User: The target is Nucleoside diphosphate kinase regulator.
Target sequence: MQEKTRARRKPNIRIGASDHSKLIAFANAMAERNPDVSEELLLELDRARVVADGSIPDDVARMGSAVTFKPDTGEAKTVTLVFPGDADIAQGKISILTPIGTALIGLSPGQSISWTARDGRTHELEVLDVRKPGAPAPAETSALAAASDRA
Starting binder, the first parent sequence: NDEDFERLLRQFERSLRRLGISLSPDRTRRLFVRFLREVARAFGVDARSVSADDYAWLLDLLTDDEMDRMIRRAIRQ

Predicted structure:
Amino acid sequence: MQEKTRARRKPNIRIGASDHSKLIAFANAMAERNPDVSEELLLELDRARVVADGSIPDDVARMGSAVTFKPDTGEAKTVTLVFPGDADIAQGKISILTPIGTALIGLSPGQSISWTARDGRTHELEVLDVRKPGAPAPAETSALAAASDRA
Amino acid sequence: NDEDFERLLRQFERSLRRLGISLSPDRTRRLFVRFLREVARAFGVDARSVSADDYAWLLDLLTDDEMDRMIRRAIRQ
């Protein structure tokens, strides 16, 4: 019997103090409207190792980072990790609350992680590049923007 | 491949059950196709060019709320 399921959790993530505080505030604000999402986020934040903001290296994915990763199937993709209220799928801004968003935070180039996808399968990705918040990536390097060259 | 799309369909069926939606198998498949088009549109990609593996990880870039909104849009088309 292998249902206890989701053993996809990575080790405790390292998160900057300001991001930790903002995500706690966001989770609490969502508690009545979406209690399952709030609880899941708070559990991840409770496990997190909180560090000073300046102690996170530029190439470690954090809130606002542009992360290029390669899934075990398919082409490399670039996404920007954002707080849930700032998500914009068309611009590649994905919420930390998504399965991939949660998997990416705290990783650096050359690291790989596996997670249990929504389809129940274990998937794997490798981080290829991380750009710190505020360092814009050229639009043509975005995996979502790259898909437009087929139209 | 077909096996990969069937996995996505089963995941989709679970999402419909969570939302309290019950449909015949044929209607479920038609809704599934429209849902995948909504996902592709949201990411700005051509649905005809997206593989099942691509859809699997695109769905992992959505929250449950975003997915539910796209399901509702597919229903209303």
């Amino acid at each position: 019997m292998q249902e206890k399921t989701r053993a996809r959790r990575k080790p405790n993530i390292r998160i900057g103090a300001s991001d930790h505080s903002k995500l706690i505030a966001f989770a609490n604000a969502m508690a009545e409207r979406n209690p399952d999402v709030s609880e899941e986020l708070l559990l991840e934040l409770d496990r997190a190792r909180v560090v000073a903001d300046g102690s996170i290296p530029d190439d470690v994915a954090r809130m606002g980072s542009a992360v290029t990763f390669k899934p075990d199937t398919g082409e490399a993709k670039t996404v920007t990790l954002v707080f849930p209220g700032d998500a914009d799928i068309a611009q590649g801004k994905i919420s930390i609350l998504t399965p991939i968003g949660t998997a990416l935070i705290g990783l650096s180039p050359g690291q790989s992680i596996s997670w249990t996808a929504r389809d129940g399968r274990t998937h794997e990705l490798e981080v290829l590049d991380v750009r710190k918040p505020g360092a814009p990536a050229p639009a043509e390097t975005s995996a979502l923007a790259a898909a437009s060259d087929r139209a | 491949n077909d096996e990969d799309f069937e996995r996505l369909l089963r995941q989709f069926e679970r999402s419909l059950r969570r939302l309290g939606i019950s449909l015949s198998p044929d209607r479920t498949r038609r809704l599934f196709v429209r849902f995948l088009r909504e996902v592709a549109r949201a990411f700005g990609v051509d649905a005809r060019s997206v593989s099942a593996d691509d859809y699997a990880w695109l769905l992992d870039l959505l929250t449950d709320d975003e997915m539910d909104r796209m399901i509702r849009r597919a229903i209303r088309q």
The structures and binding verdicts discussed here are all computed; none has been measured. The first round puts tyrosine in place of Thr63, in a binder loop. Choose one label: beneficial, detrimental or neutral.

Expert: The parent sequence has no reliable modelled pose, so what Thr63 touches can't be said. The predicted label is detrimental, and the parent stays. Tyr63 gets no trustworthy placement either. Its much larger ring may simply be too big for this spot, though that is an inference.

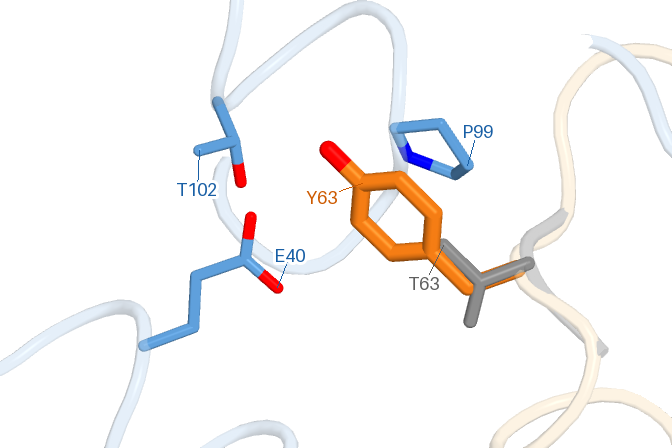
Close-up of tyrosine in place of Thr63, with the old binder laid onto the new pose: old side chain gray, new one orange, and the target's Glu40, Pro99 and Thr102 blue. These views use one predicted model apiece and draw its polar contacts as dashes; the discussion ignores those that don't recur across predictions.

User: Next come two replacements: tyrosine in place of Arg7, in the first helix, and leucine in place of Ala56, in the third. What do they do to binding?

Expert: The old contacts of both are unknown, for the same lack of a dependable pose. Nothing notable is predicted; binding holds steady and the parent sequence is kept. Tyr7 now rests against the target's Asp119 and Arg121 and hydrogen-bonds with Arg121, while Leu56 finds no lasting partner on the target. Tyrosine can offer a hydrogen bond where arginine would bring a like charge towards Arg121, yet that doesn't lift the prediction.

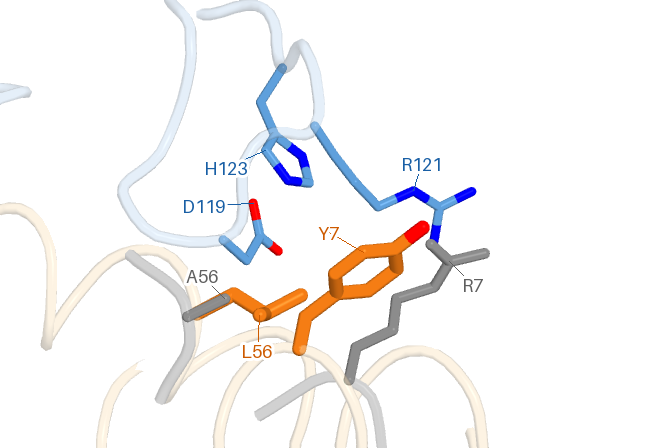
Close-up of tyrosine in place of Arg7 and leucine in place of Ala56, with the target's Asp119, Arg121 and His123.

User: Now asparagine in place of Arg14, in the first helix, with tryptophan in place of Val50, in a loop. How is the binder's affinity for the target affected?

Expert: Neither old residue can be assigned a contact. Affinity is predicted to decrease, so the parent sequence stands. The new pose is no more dependable. Asparagine gives up arginine's positive charge and length, which may matter, but the tryptophan arrives in the same round and the two effects can't be separated.

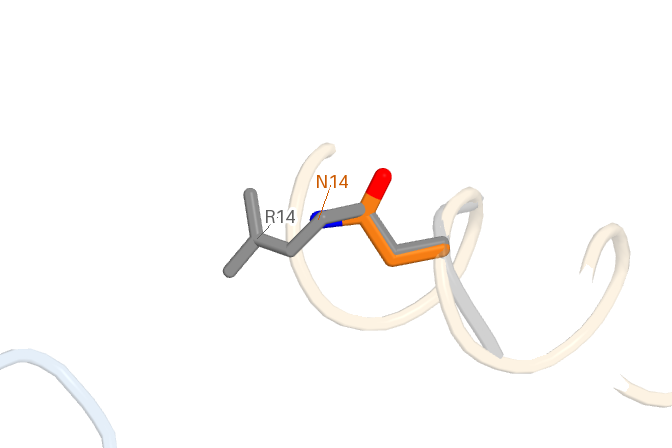
Close-up of asparagine in place of Arg14, with the old binder laid onto the new pose; no target residue is close enough to be drawn.

User: The following round has asparagine in place of Phe43, in the second helix, and tyrosine in place of Asp60, in the third. Rate the pair as a modification.

Expert: Again, the parent's contacts at these positions are unresolved. Harmful, most likely, according to the prediction, and the parent sequence is retained. No believable pose shows what the new residues do. One replacement removes an aromatic ring and the other a negative charge; either loss could contribute.

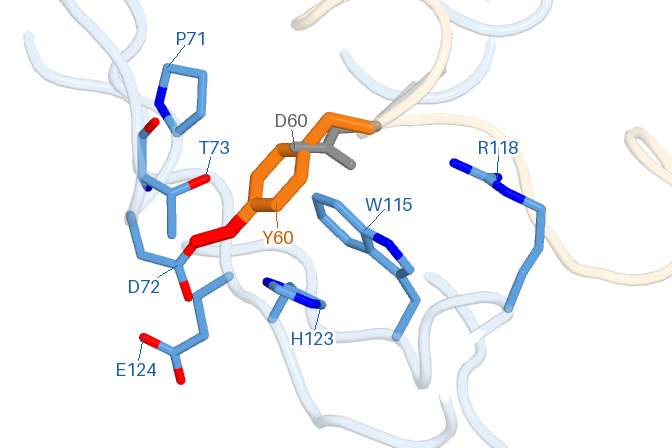
Close-up of tyrosine in place of Asp60, with the old binder laid onto the new pose and the target's Pro71, Asp72, Thr73, Trp115, Arg118, His123 and Glu124.

User: Take a single replacement, tryptophan in place of Leu62, in a loop. Would the binder bind better or worse?

Expert: Leu62 has no contacts that can be named yet. Worse, by the prediction, and the parent sequence remains. Trp62 isn't placed with any certainty. Its bulk may be hard to fit here, but the model shows no specific clash.

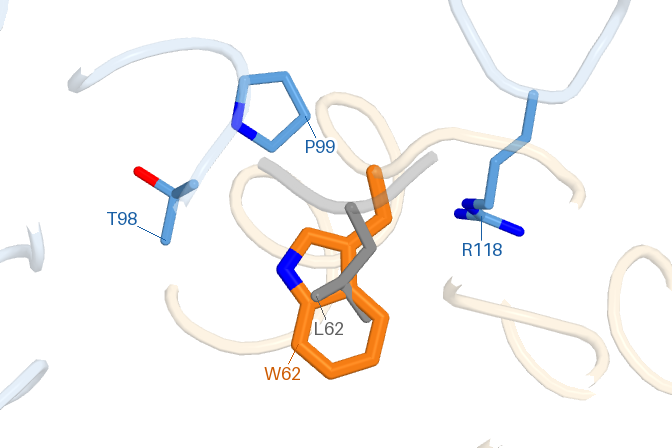
Close-up of tryptophan in place of Leu62, with the old binder laid onto the new pose and the target's Thr98, Pro99 and Arg118.

User: What about methionine in place of Leu62, together with valine in place of Glu66, in the fourth helix? Beneficial, detrimental or neutral?

Expert: The parent still offers no sound view of either residue. Detrimental is the predicted label; the parent sequence carries on. The new contacts are equally uncertain. Valine removes Glu66's negative charge, a possible cost, though the change at 62 could be responsible instead.

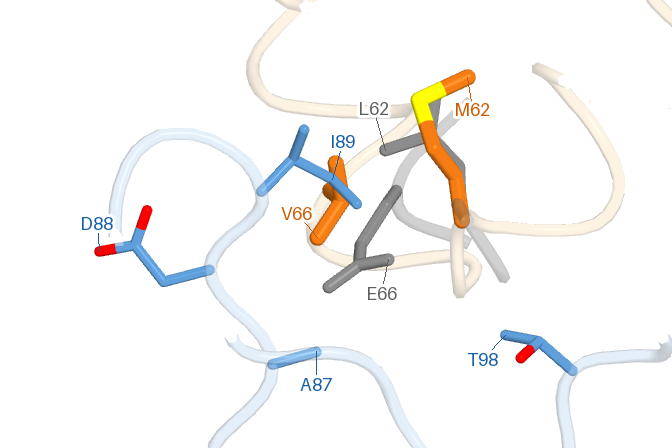
Close-up of methionine in place of Leu62 and valine in place of Glu66, with the target's Ala87, Asp88, Ile89 and Thr98.

User: Two third-helix replacements now: tyrosine in place of Leu59 and valine in place of Leu61. What do they do to binding?

Expert: What the two leucines touch is not established. The pair is predicted to weaken binding, and the parent sequence is unchanged. No solid pose emerges for Tyr59 or Val61. Valine is shorter than leucine and tyrosine bulkier and more polar, so either might fit poorly.

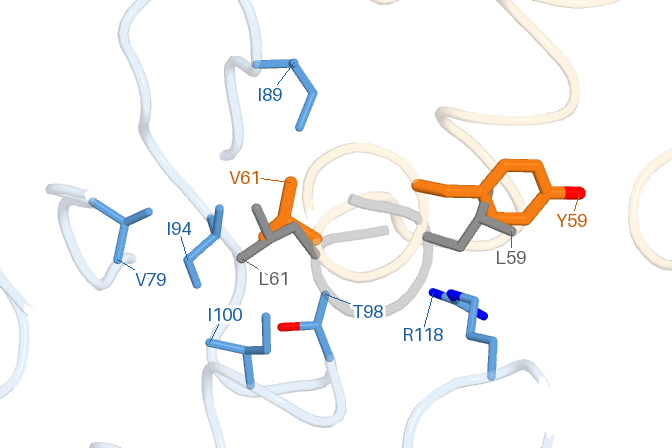
Close-up of tyrosine in place of Leu59 and valine in place of Leu61, with the target's Val79, Ile89, Ile94, Thr98, Ile100 and Arg118.

User: Histidine in place of Glu66, alone this time. What is the effect on affinity?

Expert: Glu66's contacts in this parent remain unknown. Affinity is predicted to decrease, so the parent sequence holds. His66 has no reliable placement. As with valine, the full negative charge of glutamate is gone, and here no second replacement shares the blame.

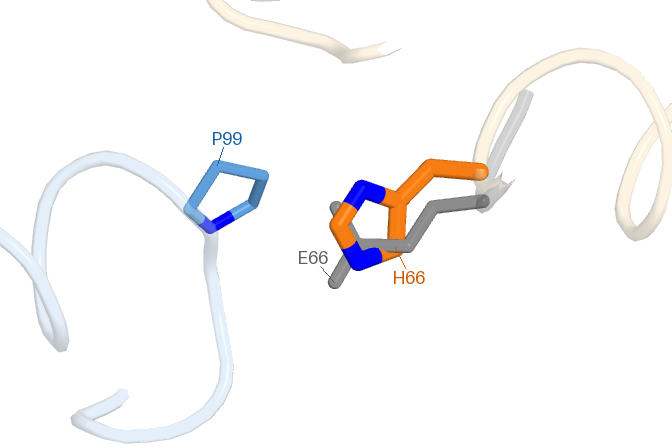
Close-up of histidine in place of Glu66, with the old binder laid onto the new pose and the target's Pro99.

User: Valine in place of Leu61 returns without the change at 59. How does it rate?

Expert: Leu61 is still without a dependable set of contacts. Harmful, most likely, in the model's view; the parent sequence stays. Val61's pose is uncertain too. The replacement is unfavorable by itself, perhaps because the shorter side chain reaches less far.

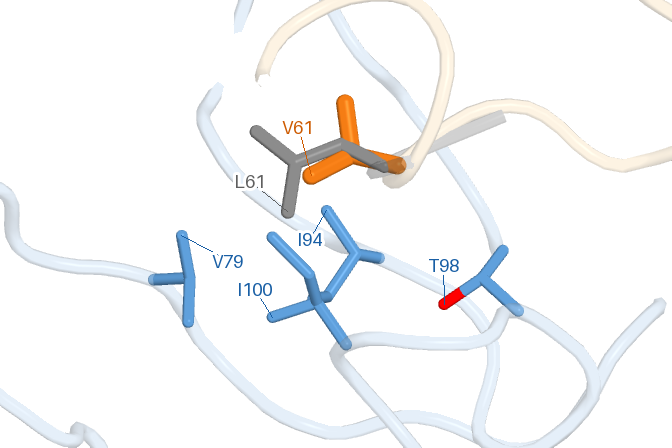
Close-up of valine in place of Leu61, with the target's Val79, Ile94, Thr98 and Ile100.

User: At the same helix position, methionine in place of Leu61, joined by serine in place of Thr63 in the loop. Better or worse?

Expert: Neither old residue has a contact to compare with. Better, and by a large margin, in the prediction: this becomes the new parent sequence. A convincing pose now appears. Met61 lies against the target's Phe69, Lys77 and Ile100, and Ser63 lightly meets Asn34, Leu97, Thr98 and Arg118. Methionine's long, nonpolar side chain plausibly suits the first group and small serine the second, but the credit can't be divided.

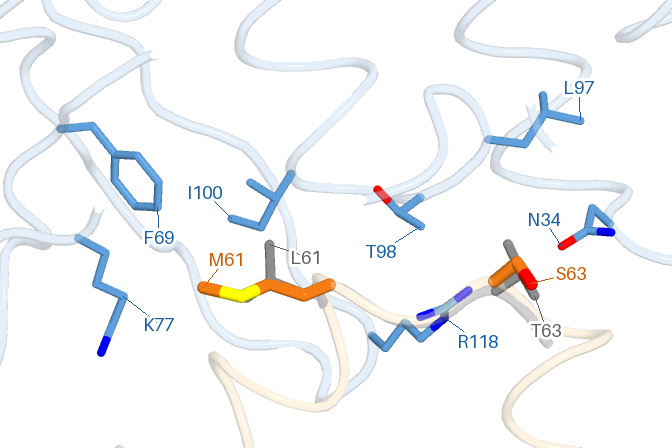
Close-up of methionine in place of Leu61 and serine in place of Thr63, with the target's Asn34, Phe69, Lys77, Leu97, Thr98, Ile100 and Arg118.

User: From that parent, glycine in place of Asp60 and methionine in place of Glu66. Which label fits?

Expert: Asp60 is busy: it touches the target's Pro99, Ile100 and Ala117, shares a backbone-to-backbone hydrogen bond with Ile100, and hydrogen-bonds with Trp115 and the backbone of Arg118. Glu66 only grazes Ala87, Ile89 and Thr98. Detrimental, and severely so, is the prediction; the parent sequence is kept. The convincing pose disappears. Glycine has no side chain to replace aspartate's contacts, a likely cause, though Met66 may add to the damage.

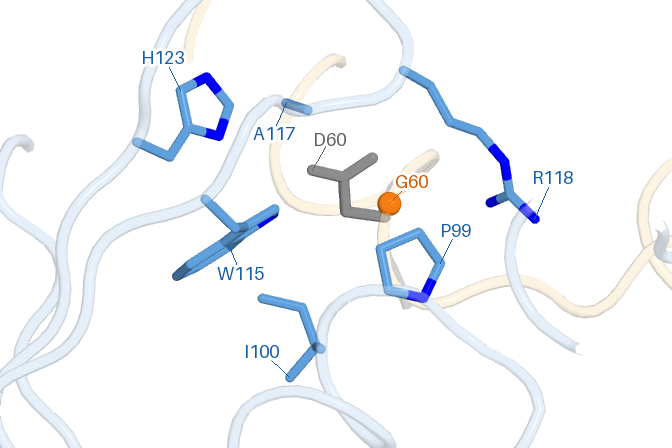
Close-up of glycine in place of Asp60, laid onto the earlier design's pose, with the target's Pro99, Ile100, Trp115, Ala117, Arg118 and His123.

User: Next, tryptophan in place of Met61, with histidine in place of Asp65 in the fourth helix. What happens to binding?

Expert: Met61 sits against the target's Phe69, Lys77 and Ile100, while Asp65 touches Arg33 and forms a salt bridge with it. Binding is predicted to weaken greatly, so the parent sequence survives. The new side chains have no trustworthy contacts. Tryptophan's bulk and the loss of aspartate's negative charge opposite Arg33 are both plausible causes, and this round can't separate them.

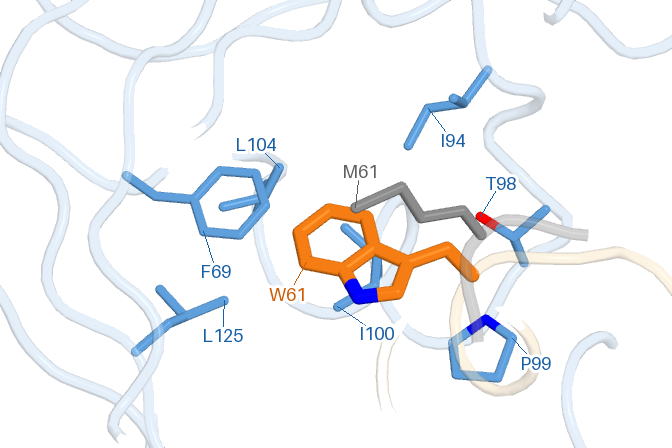
Close-up of tryptophan in place of Met61, laid onto the earlier design's pose, with the target's Phe69, Ile94, Thr98, Pro99, Ile100, Leu104 and Leu125.

User: A lone replacement in the third helix: isoleucine in place of Trp57. How does affinity change?

Expert: Trp57 covers a lot of the target: Phe69, Pro71, Ile100, Trp115, His123, Glu124 and Leu125, plus a hydrogen bond to Thr73. Affinity is predicted to increase by a large step, and this is the new parent sequence. Ile57 keeps a smaller patch, Pro71, Lys77 and Trp115. Elsewhere on the binder, Asp53 now meets Thr73, Asp60 gains a salt bridge with Arg118, and Met61 reaches Ile94. The smaller side chain may let its neighbors settle closer.

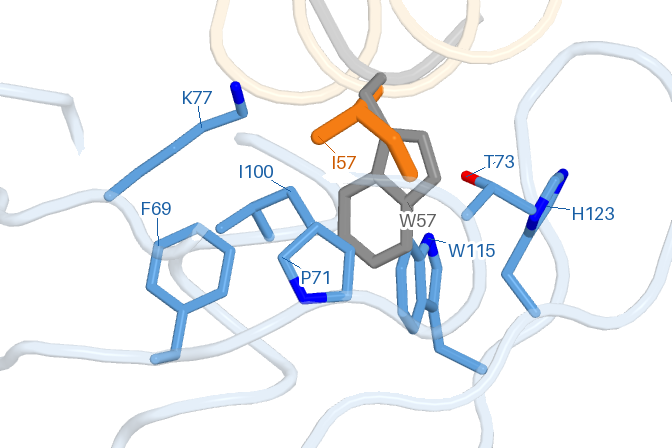
Close-up of isoleucine in place of Trp57, with the target's Phe69, Pro71, Thr73, Lys77, Ile100, Trp115 and His123.

User: Then two first-helix replacements, valine in place of Gln11 and phenylalanine in place of Ser15. How do they rate together?

Expert: Gln11 lies against the target's Arg118; Ser15 has no lasting contact. Beneficial, most likely: the prediction improves plainly, and the pair enters the parent sequence. Val11 touches Arg118 and Asp119, and Phe15 skims Arg118, while the binder's Met67 lets go of Arg118. These small shifts don't fully explain the gain, nor do they show which replacement matters more.

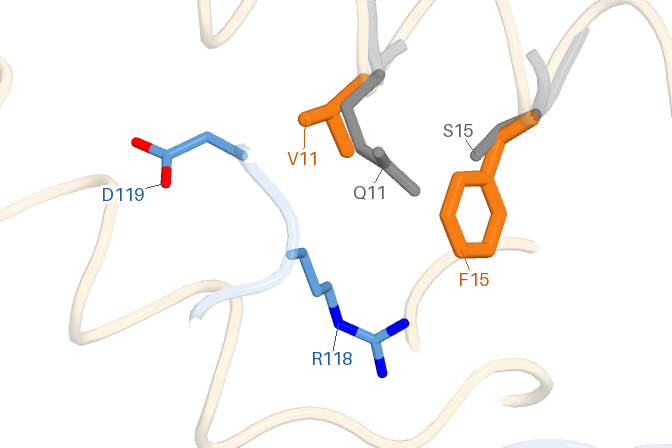
Close-up of valine in place of Gln11 and phenylalanine in place of Ser15, with the target's Arg118 and Asp119.

User: With those in place, tryptophan in place of Phe43 and phenylalanine in place of Leu59. Better or worse?

Expert: Phe43 rests on the target's Ile89, and the backbone of Leu59 hydrogen-bonds to Arg118. Worse, apparently, by the model's estimate; the parent sequence is unchanged. Trp43 reaches Lys77 and Leu144 as well as Ile89, and Phe59 keeps the backbone bond, but Glu66 loses its contact with Ile89. Extra reach at 43 evidently doesn't secure a gain, and the contacts leave the cause open.

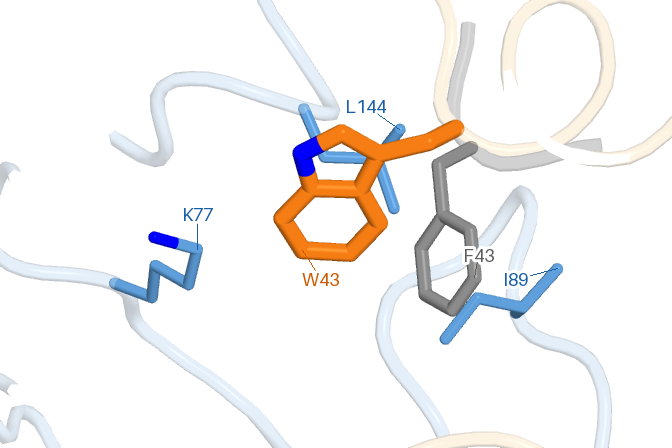
Close-up of tryptophan in place of Phe43, with the target's Lys77, Ile89 and Leu144.

User: A gentler pair: glutamate in place of Asp60 and isoleucine in place of Leu62. Beneficial, detrimental or neutral?

Expert: Asp60 has the contacts described earlier, now with the salt bridge to the target's Arg118. Leu62 touches Ile89 and hydrogen-bonds to Arg118 through its own backbone. Detrimental, the model predicts, and the parent sequence stays. Glu60 preserves those hydrogen bonds and the salt bridge. Ile62 keeps its backbone bond but loses Ile89, though the binder's Ala42 picks up that residue and Ile57 adds His123. The lost contact at 62 may count, but glutamate's extra length could too.

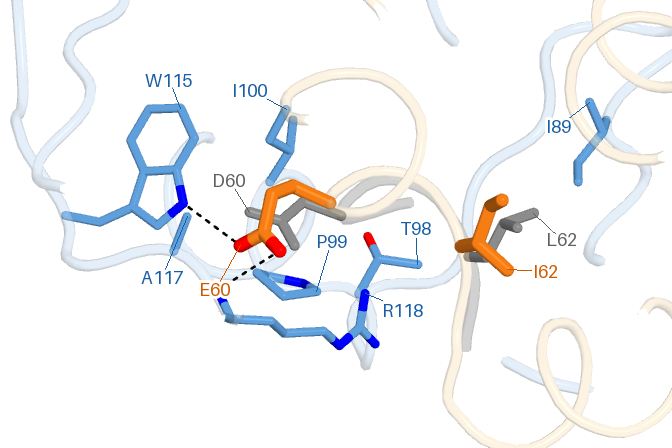
Close-up of glutamate in place of Asp60 and isoleucine in place of Leu62, with the target's Ile89, Thr98, Pro99, Ile100, Trp115, Ala117 and Arg118.

User: Now glutamate in place of Val45, in a loop, and histidine in place of Asp53, in the third helix. What do they do?

Expert: Val45 has no lasting contact. Asp53 touches the target's Thr73 and forms a salt bridge with Arg121. Nothing notable is predicted, so the parent sequence is retained. Glu45 is equally idle. His53 stays against Thr73 and hydrogen-bonds with both its side chain and backbone, but the salt bridge is gone; Phe15 also sits more firmly on Arg118. New hydrogen bonds may roughly offset the lost charge pairing.

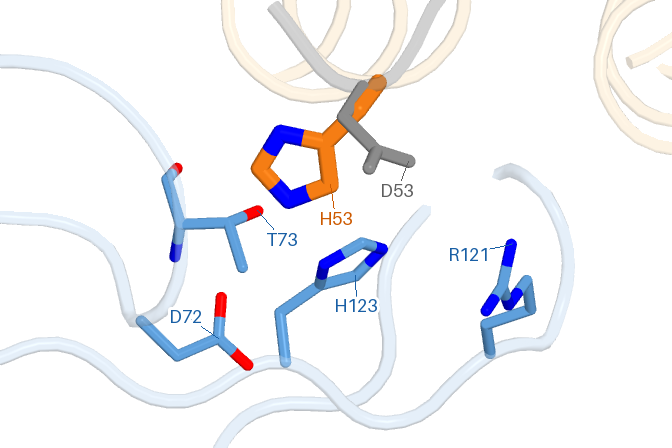
Close-up of histidine in place of Asp53, with the target's Asp72, Thr73, Arg121 and His123.

User: And phenylalanine in place of Leu59 again, now with glutamine in place of Glu66. What is the effect on affinity?

Expert: Leu59 gives a backbone hydrogen bond to the target's Arg118, and Glu66 touches Ile89. Affinity is predicted to decrease, and the parent sequence is kept. Both contacts persist with the new residues, so they don't explain the drop. Glutamine's missing negative charge is one candidate.

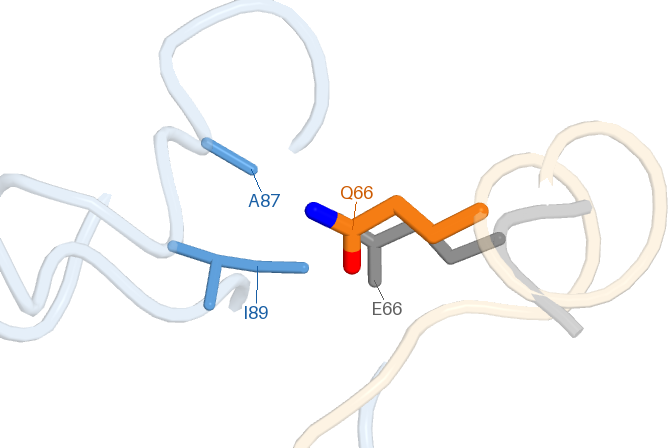
Close-up of glutamine in place of Glu66, with the target's Ala87 and Ile89.

User: Which sequence is the overall best, and what separates it from the start?

Expert: It is the parent sequence set when Val11 and Phe15 came in. With Ile57, Met61 and Ser63, that makes five replacements, and its predicted binding is far better than the start's.
Final binder: NDEDFERLLRVFERFLRRLGISLSPDRTRRLFVRFLREVARAFGVDARSVSADDYAILLDMLSDDEMDRMIRRAIRQ

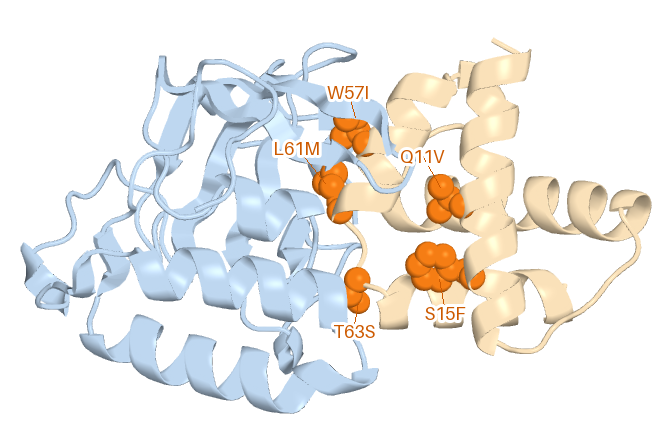
The whole final complex, target pale blue and binder pale orange, with the side chains that differ from the start as orange spheres.

User: What does this target want from a binder, then?

Expert: The predictions favor a third helix with a compact, nonpolar core and acidic residues around it. At 57, isoleucine against the target's Pro71, Lys77 and Trp115 is preferred to tryptophan, the clearest single lesson. At 61, methionine meets Lys77, Ile94 and Ile100; valine alone is too little, and tryptophan fares badly, though only alongside another change. Small serine at 63 arrives with that methionine, while tyrosine there is unfavorable.

The target's Arg118 and Arg121 call for negative charge. Asp60 and Asp64 pair with Arg118, and Asp4 and Asp53 with Arg121. Aspartate is worth keeping at 60, since tyrosine, glycine and glutamate all come out worse, each in a pair. Position 53 is more forgiving, as histidine holds level. On the first helix, Arg14 hydrogen-bonds to the backbone of Arg118, and Val11 lies against Arg118 and Asp119.

Near Ile89, keep Phe43, Leu62 and Glu66. Every replacement tried at these positions is predicted to be worse, but only tryptophan at 62 and histidine at 66 are tested alone. Leu59 also looks best left as it is, again judged only from pairs. Above all, avoid assuming that a bigger side chain or more contacts means tighter binding: the predictions repeatedly favor fit over size.